An arginine stands out on the helices of this site, the only positive side chain there among acidic and mostly small hydrophobic neighbors. The target is 2-iminobutanoate/2-iminopropanoate deaminase from Gordonia, and the binder is an antibody Fv.

Target sequence: MSRVRLNGSAALHDGGFAYSATVAPGPLLFTAGISPLDADGVVEAPGDVVAQTRKCLQNLSVVLAEQGASMADIAKLTIYVAERLQVDLSVAWDAVVAEFGSEIPPAMMLGVTVLPYDEQVVEIEAIAAPGRG

Starting design: VH: DVQLQESGPSLVKPSQTLSLTCSVTGDSITRQYLSWIRKFPGNRLEYMGYVSPRGYTFYNPSLKSRISITRDTSKNQYYLDLNSVTTEDTATYYCANYLNYYWGQGTLVTVSA VL: DIVLTQSPATLSVTPGNSVSLSCRASQSIGYALHWYQQKSHESPRLLIKYAYQLESGIPSRFRGRGRGTRFRLSINSVETEDFGMYFCQQSRNILLTFGGGTKLEIK

A model of the two together, with the target as the first chain:
Amino acid sequence: MSRVRLNGSAALHDGGFAYSATVAPGPLLFTAGISPLDADGVVEAPGDVVAQTRKCLQNLSVVLAEQGASMADIAKLTIYVAERLQVDLSVAWDAVVAEFGSEIPPAMMLGVTVLPYDEQVVEIEAIAAPGRG
Amino acid sequence: DVQLQESGPSLVKPSQTLSLTCSVTGDSITRQYLSWIRKFPGNRLEYMGYVSPRGYTFYNPSLKSRISITRDTSKNQYYLDLNSVTTEDTATYYCANYLNYYWGQGTLVTVSA
Amino acid sequence: DIVLTQSPATLSVTPGNSVSLSCRASQSIGYALHWYQQKSHESPRLLIKYAYQLESGIPSRFRGRGRGTRFRLSINSVETEDFGMYFCQQSRNILLTFGGGTKLEIK
């Protein structure tokens, strides 16, 4: 059985994501901020929120798999978007829904001023609970 | 309440550039991800590309050498240019937002000598 | 490119009966599969997004299911306004692709 239990809310609007996650005892896996870099360390699709969100999720999956975890083990997801429009957040969220479907962990999406690589507009970090509880 | 409408010629000769306009009402194009999609005879749909709020573009690789998507923010219009057309480019062309919630009515463009 | 294969190409049905349309992806696309209806002389209309989420204003007789590479669109008790073309579309990849369509026609 997964160590991560996703909880909705009986009182709040159903936003299509979990409002909280409960994690059974065991180790936690914290990722760095995952950037939309290709194999050569270059930012993919400069300035493109759509493409970069998808690349960050792909790179996150790789990072998790190297530690024996999968996207299903994520207990908390944070998405940073270096843009200013709600539509930029909406297209980034589209990629999140495409990845998780109805099983979206607690997620926070923030507009930020700048990210560390030239032409980078998306960065993602996660907390995961690999293993069985 | 975003509305999109295509306009442009219905007949283009081979080797010329197919040029279409999408007029957008209900929101500024600087706040939208805007796409072109075409439907060939026989009902095959092809995604052609999009332009982002800041003007960044993505193009279908099969079209990359021939396609250009541009904008005029003062007119709230965005454009499709497809160079060096052949009869195989005959299709109904749609403008749509990236998430495909809003589609134009479509315009048939025939490529014929 | 992610290839979507729809079957059958044509489906004949008597109104009142139920049908199921298939879409198969060439690789896993998670839940990133969407269904459109297109009637003659109209623009495509989004019915279901992300495999199962029914769009506002779409009748509850439409239902999507599936995950990964195999997806289905079900229509319970087909009505005369349901006849037309149905397309699946994936958004897992930045290059969006569509299936070849299923024509739903009156038997």

Numbering is sequential along each chain. Binder residues are marked VH or VL, and unmarked residues belong to the target. All structures and binding effects here are computed, and none has been tested by experiment.

At the start, VH covers D48, V50 and a stretch from E83 to D94. VL meets V50, A51 and R54 on one helix, along with the region from D94 to G101.

The first step, VH Y33F + VL I94L, is predicted to be strongly deleterious. In the starting design, VH Y33 in CDR-H1 lies against V50, V87, D88 and V91 and hydrogen bonds to D88, while VL I94 in CDR-L3 rests on V50 and A51. Phenylalanine lacks the hydroxyl for that bond, and leucine branches differently from isoleucine. The variant cannot be placed reliably on the target, and either substitution could be responsible.

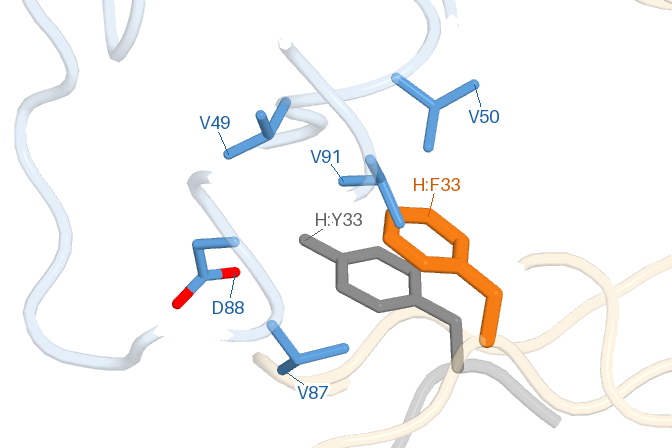
VH Y33F is overlaid on the earlier pose near V50, V87, D88 and V91, with the old side chain gray, the new one orange and target residues blue. Throughout, dashed lines are the polar contacts of just the one model drawn; the discussion ignores those that don't recur across predictions.

With VL N93D + VL I94V, predicted binding is improved. VL position 93 only grazes R54 before and after, and the smaller valine still covers V50 and A51. Elsewhere, VL Y31 gains a hydrogen bond between its backbone and that of A98. A negative charge near R54 may help, as may a slightly altered fit, but the two cannot be separated. Both substitutions are carried forward.

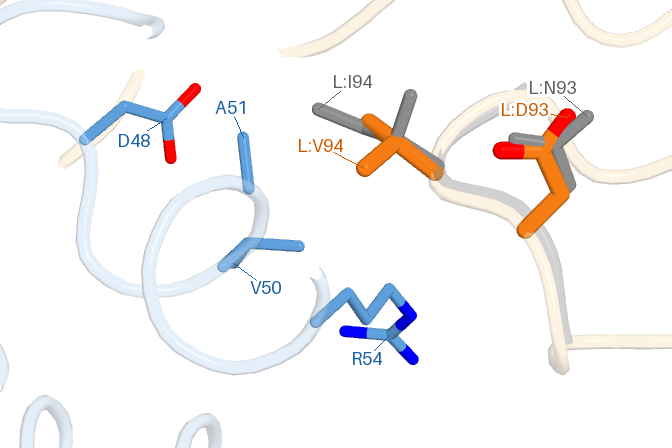
VL N93D + VL I94V is shown beside D48, V50, A51 and R54.

VL G30K is expected to enhance affinity over this new design. The CDR-L1 glycine hardly reaches A98, whereas lysine lies along E99 and forms a salt bridge with it. Neighboring VL Y31 also settles against A98. A long, positive side chain seems well suited to this acidic end of the helix, and the lysine stays.

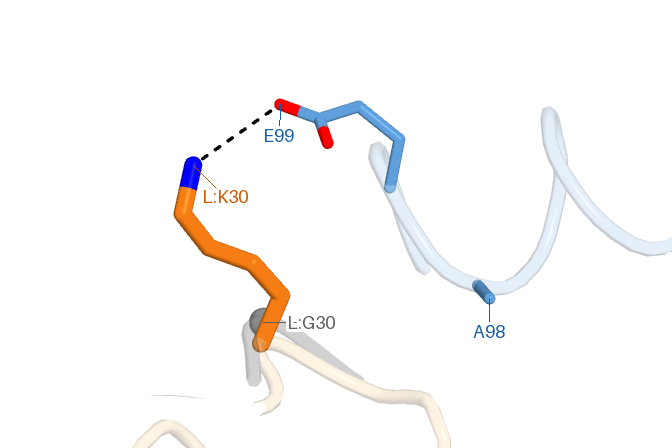
VL G30K is shown with A98 and E99.

For VH Y50M, predicted binding is greatly reduced. The CDR-H2 tyrosine hydrogen bonds to D48 and leans on V50. Methionine only brushes D48, and VH Y33 loses its contact with V50 too. A flexible thioether apparently cannot replace a rigid ring bearing a hydrogen bond donor, so the tyrosine is retained.

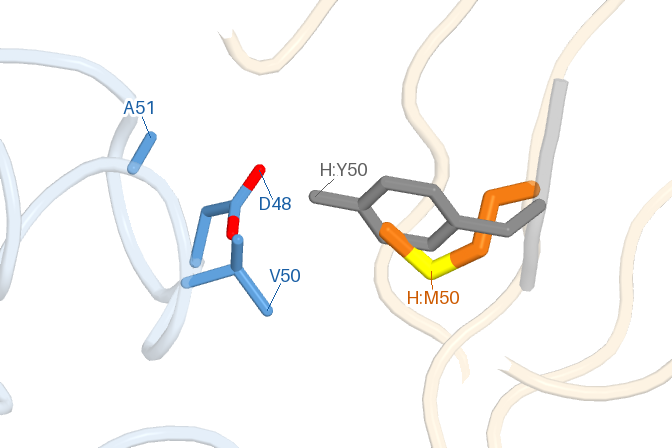
VH Y50M appears next to D48, V50 and A51.

VL S91R is expected to reduce affinity sharply and is set aside. The CDR-L3 serine hydrogen bonds to R54 through its backbone. No dependable binding geometry emerges for the variant, but a bulky positive side chain would plausibly crowd and repel the target's arginine.

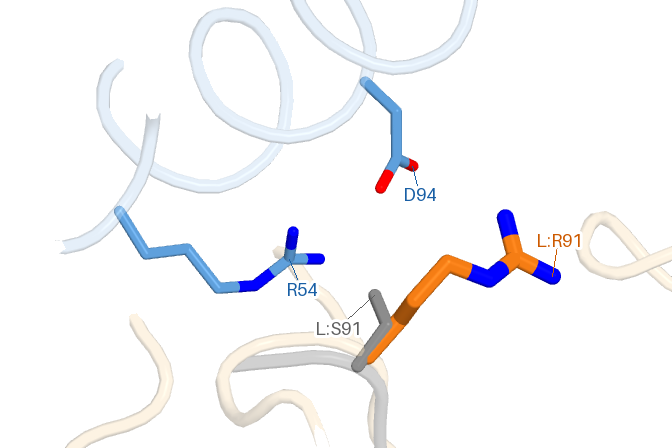
VL S91R is overlaid on the earlier pose, with R54 and D94.

The next step, VH N100R + VL A32G, is predicted to be beneficial. In CDR-H3, the asparagine has no lasting contact with the target, while arginine forms a salt bridge with D94. In CDR-L1, the alanine's packing against A98 gives way to a hydrogen bond between the two backbones, perhaps because losing the methyl allows a closer approach. VH Y50 also gains packing against D48. Either substitution may account for the gain, and both join the best design so far.

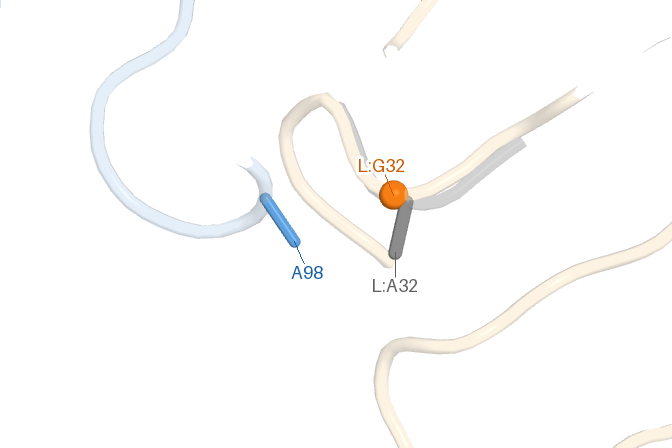
VL A32G is shown alongside A98.

VH Y56F + VL Y50K greatly reduces predicted binding and is not kept. VH position 56 touches G47 with either ring. VL Y50, in CDR-L2, hydrogen bonds to D94 and spreads across D94, V97 and A98, but lysine keeps only V97. Also lost are the packing of VH Y50 on D48 and of VL Y31 on A98, and a hydrogen bond from VL Y52 to the G101 backbone. The contacts implicate the lysine, suggesting that positive charge does not suit every position near an acid.

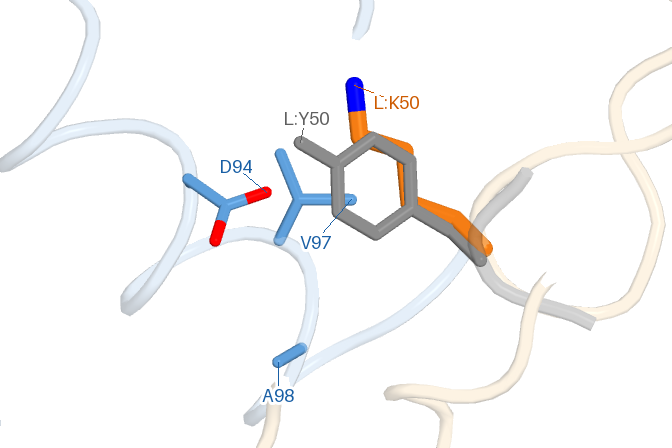
VL Y50K is shown with D94, V97 and A98.

A large loss of affinity is expected from VH Y50F + VL D93S, so the design stays as it is. Phenylalanine retains V50 but gives up both its packing and the hydrogen bond at D48. The serine, like the aspartate before it, only skims R54. VH Y33 also loses V50, and VL Y31 its packing against A98. The missing hydroxyl is the likelier cause, although this pair does not isolate it.

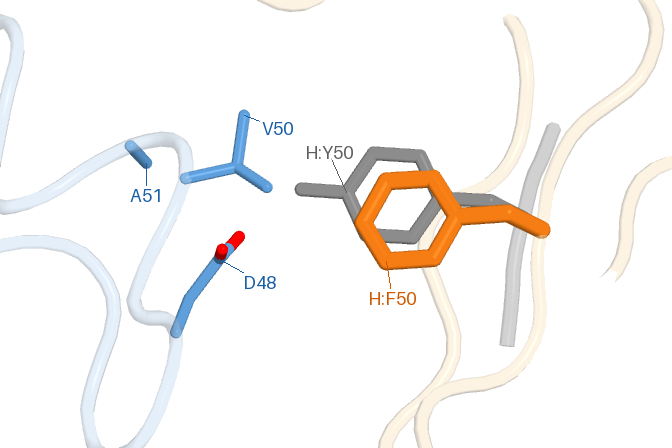
VH Y50F appears beside D48, V50 and A51.

VH L34W + VL Y31A is predicted to be roughly neutral. Neither residue at VH position 34 engages the target steadily. The alanine sheds the tyrosine's packing against A98, F100 and G101 but preserves the backbone hydrogen bond to A98. VL Y52 loses its bond to G101, while VL R67 gains bonds to the backbones of E99 and F100, which may compensate. With no clear gain, the pair is left out.

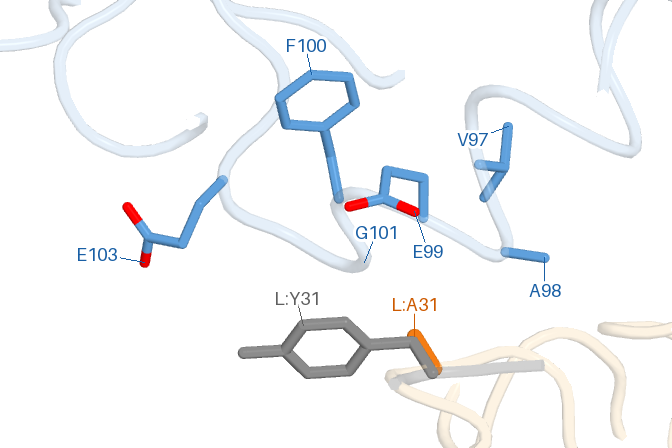
VL Y31A is shown with the stretch from V97 to G101, and E103.

VL K30G + VL V94I, which restores two starting residues, is expected to reduce affinity. Glycine forfeits the salt bridge with E99. VL Y31 and VL Y50 stop packing against A98, and VL Y52 loses its bond to G101. Isoleucine reaches both V50 and A51, where valine by now touches only A51, but this apparently cannot make up the difference. The result agrees with the earlier gain from lysine alone, and VL K30 and VL V94 remain.

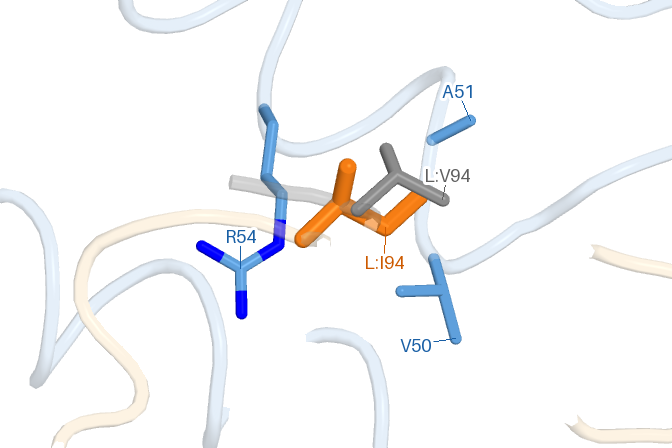
VL V94I is shown near V50, A51 and R54.

With VL Y50W + VL Y52P, predicted binding falls steeply, and neither is adopted. In the best design so far, VL Y50 hydrogen bonds to D94, while VL Y52 lies on G101 and S102 and bonds to their backbones. Tryptophan may be too large, and proline may distort CDR-L2 as well as removing a phenol ring. The variant's placement is too uncertain to decide between these explanations.

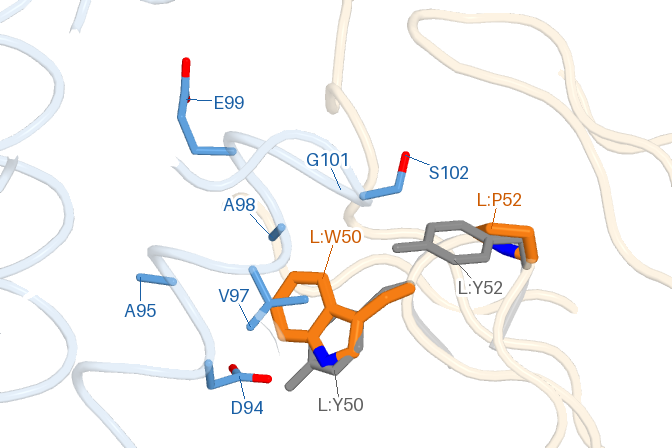
VL Y50W + VL Y52P is overlaid on the earlier pose near D94, V97, A98, G101 and S102.

On its own, VH Y33I is predicted to be highly deleterious and is dropped. The modeled complex is unreliable, so only the old contacts can guide us. Isoleucine is hydrophobic like V50, V87 and V91, yet offers neither a broad ring nor a donor for D88. Both replacements tried here lack the hydroxyl, consistent with a need for that bond.

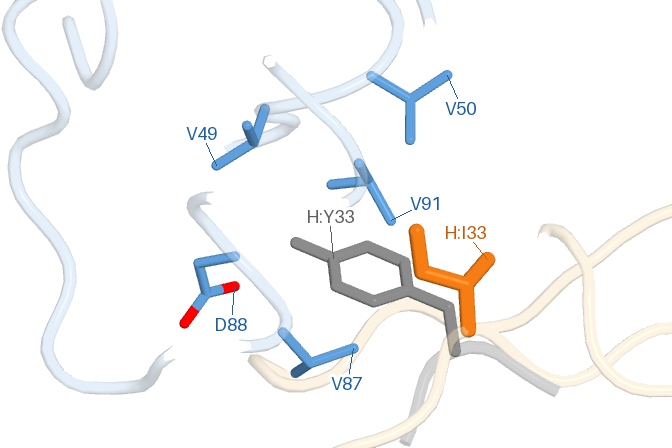
VH Y33I is overlaid on the earlier pose among V50, V87, D88 and V91.

VL Y50F + VL V94D is expected to reduce affinity greatly and is not carried forward. The antibody adopts a different pose: VL position 50 moves from D94, V97 and A98 to G47 and D48, and VL position 94 moves from A51 to L85. Removing the hydroxyl that bonds to D94, or putting a charge against nonpolar A51, could each destabilize the original arrangement.

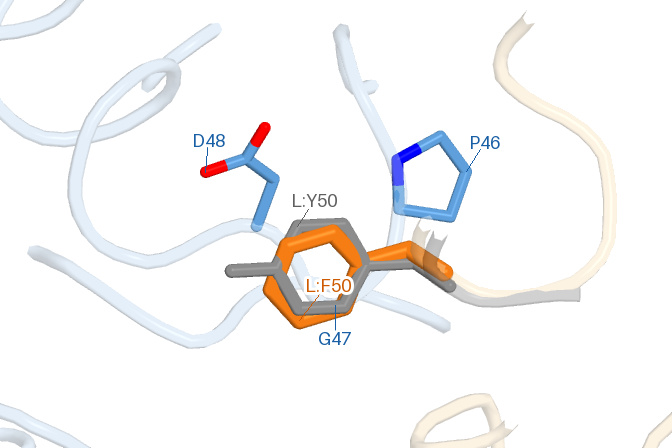
VL Y50F is shown near P46, G47 and D48, with the old binder superimposed on the new pose.

For VH Y50F alone, predicted binding is strongly reduced, and the tyrosine stays. Where tyrosine engages D48 and V50, phenylalanine here holds no stable contact. VH Y98 also loses V91, VL Y31 its packing against A98, and VL Y52 its bond to G101. Only a hydroxyl has been removed, so the hydrogen bond to D48 is probably important, which also fits both earlier variants at this position.

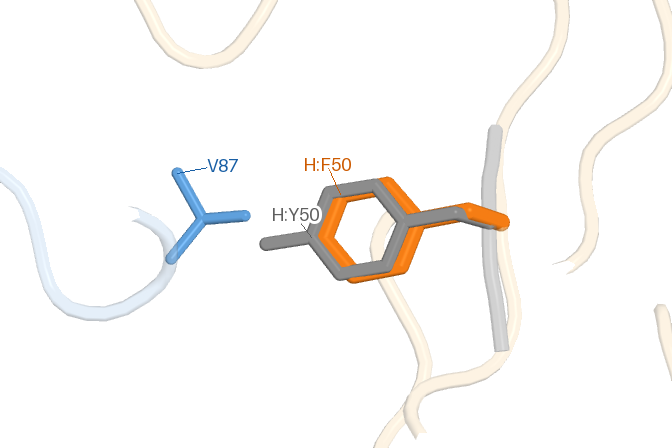
VH Y50F is shown with V87, with the old binder superimposed on the new pose.

The best design overall comes from the sixth step and carries VH N100R + VL G30K + VL A32G + VL N93D + VL I94V. Its predicted binding is greatly improved over the start, and its interface is modeled with confidence.

Final design: VH: DVQLQESGPSLVKPSQTLSLTCSVTGDSITRQYLSWIRKFPGNRLEYMGYVSPRGYTFYNPSLKSRISITRDTSKNQYYLDLNSVTTEDTATYYCANYLRYYWGQGTLVTVSA VL: DIVLTQSPATLSVTPGNSVSLSCRASQSIKYGLHWYQQKSHESPRLLIKYAYQLESGIPSRFRGRGRGTRFRLSINSVETEDFGMYFCQQSRDVLLTFGGGTKLEIK

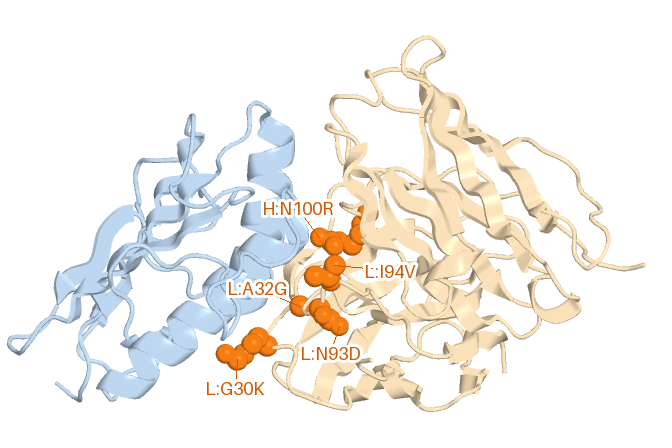
The whole final complex is shown with the target pale blue, the binder pale orange and side chains that differ from the start as orange spheres.

Against this target, the predictions favor tyrosines that cover small hydrophobic residues while hydrogen bonding to an aspartate: VH Y33 to D88, VH Y50 to D48 and VL Y50 to D94. The evidence for the hydroxyl itself is cleanest at VH Y50. Around these they favor long, positive side chains that reach acids, namely VL K30 at E99 and, less certainly, VH R100 at D94. Small residues appear to suit VL positions 32 and 91, whose backbones bond to A98 and R54, and a compact nonpolar one suits VL position 94 against A51. The ring of VL Y31 looks more dispensable. The predictions argue against replacing the three central tyrosines, even with other aromatics, and against placing a bulky positive residue at VL position 91, beside the target's arginine.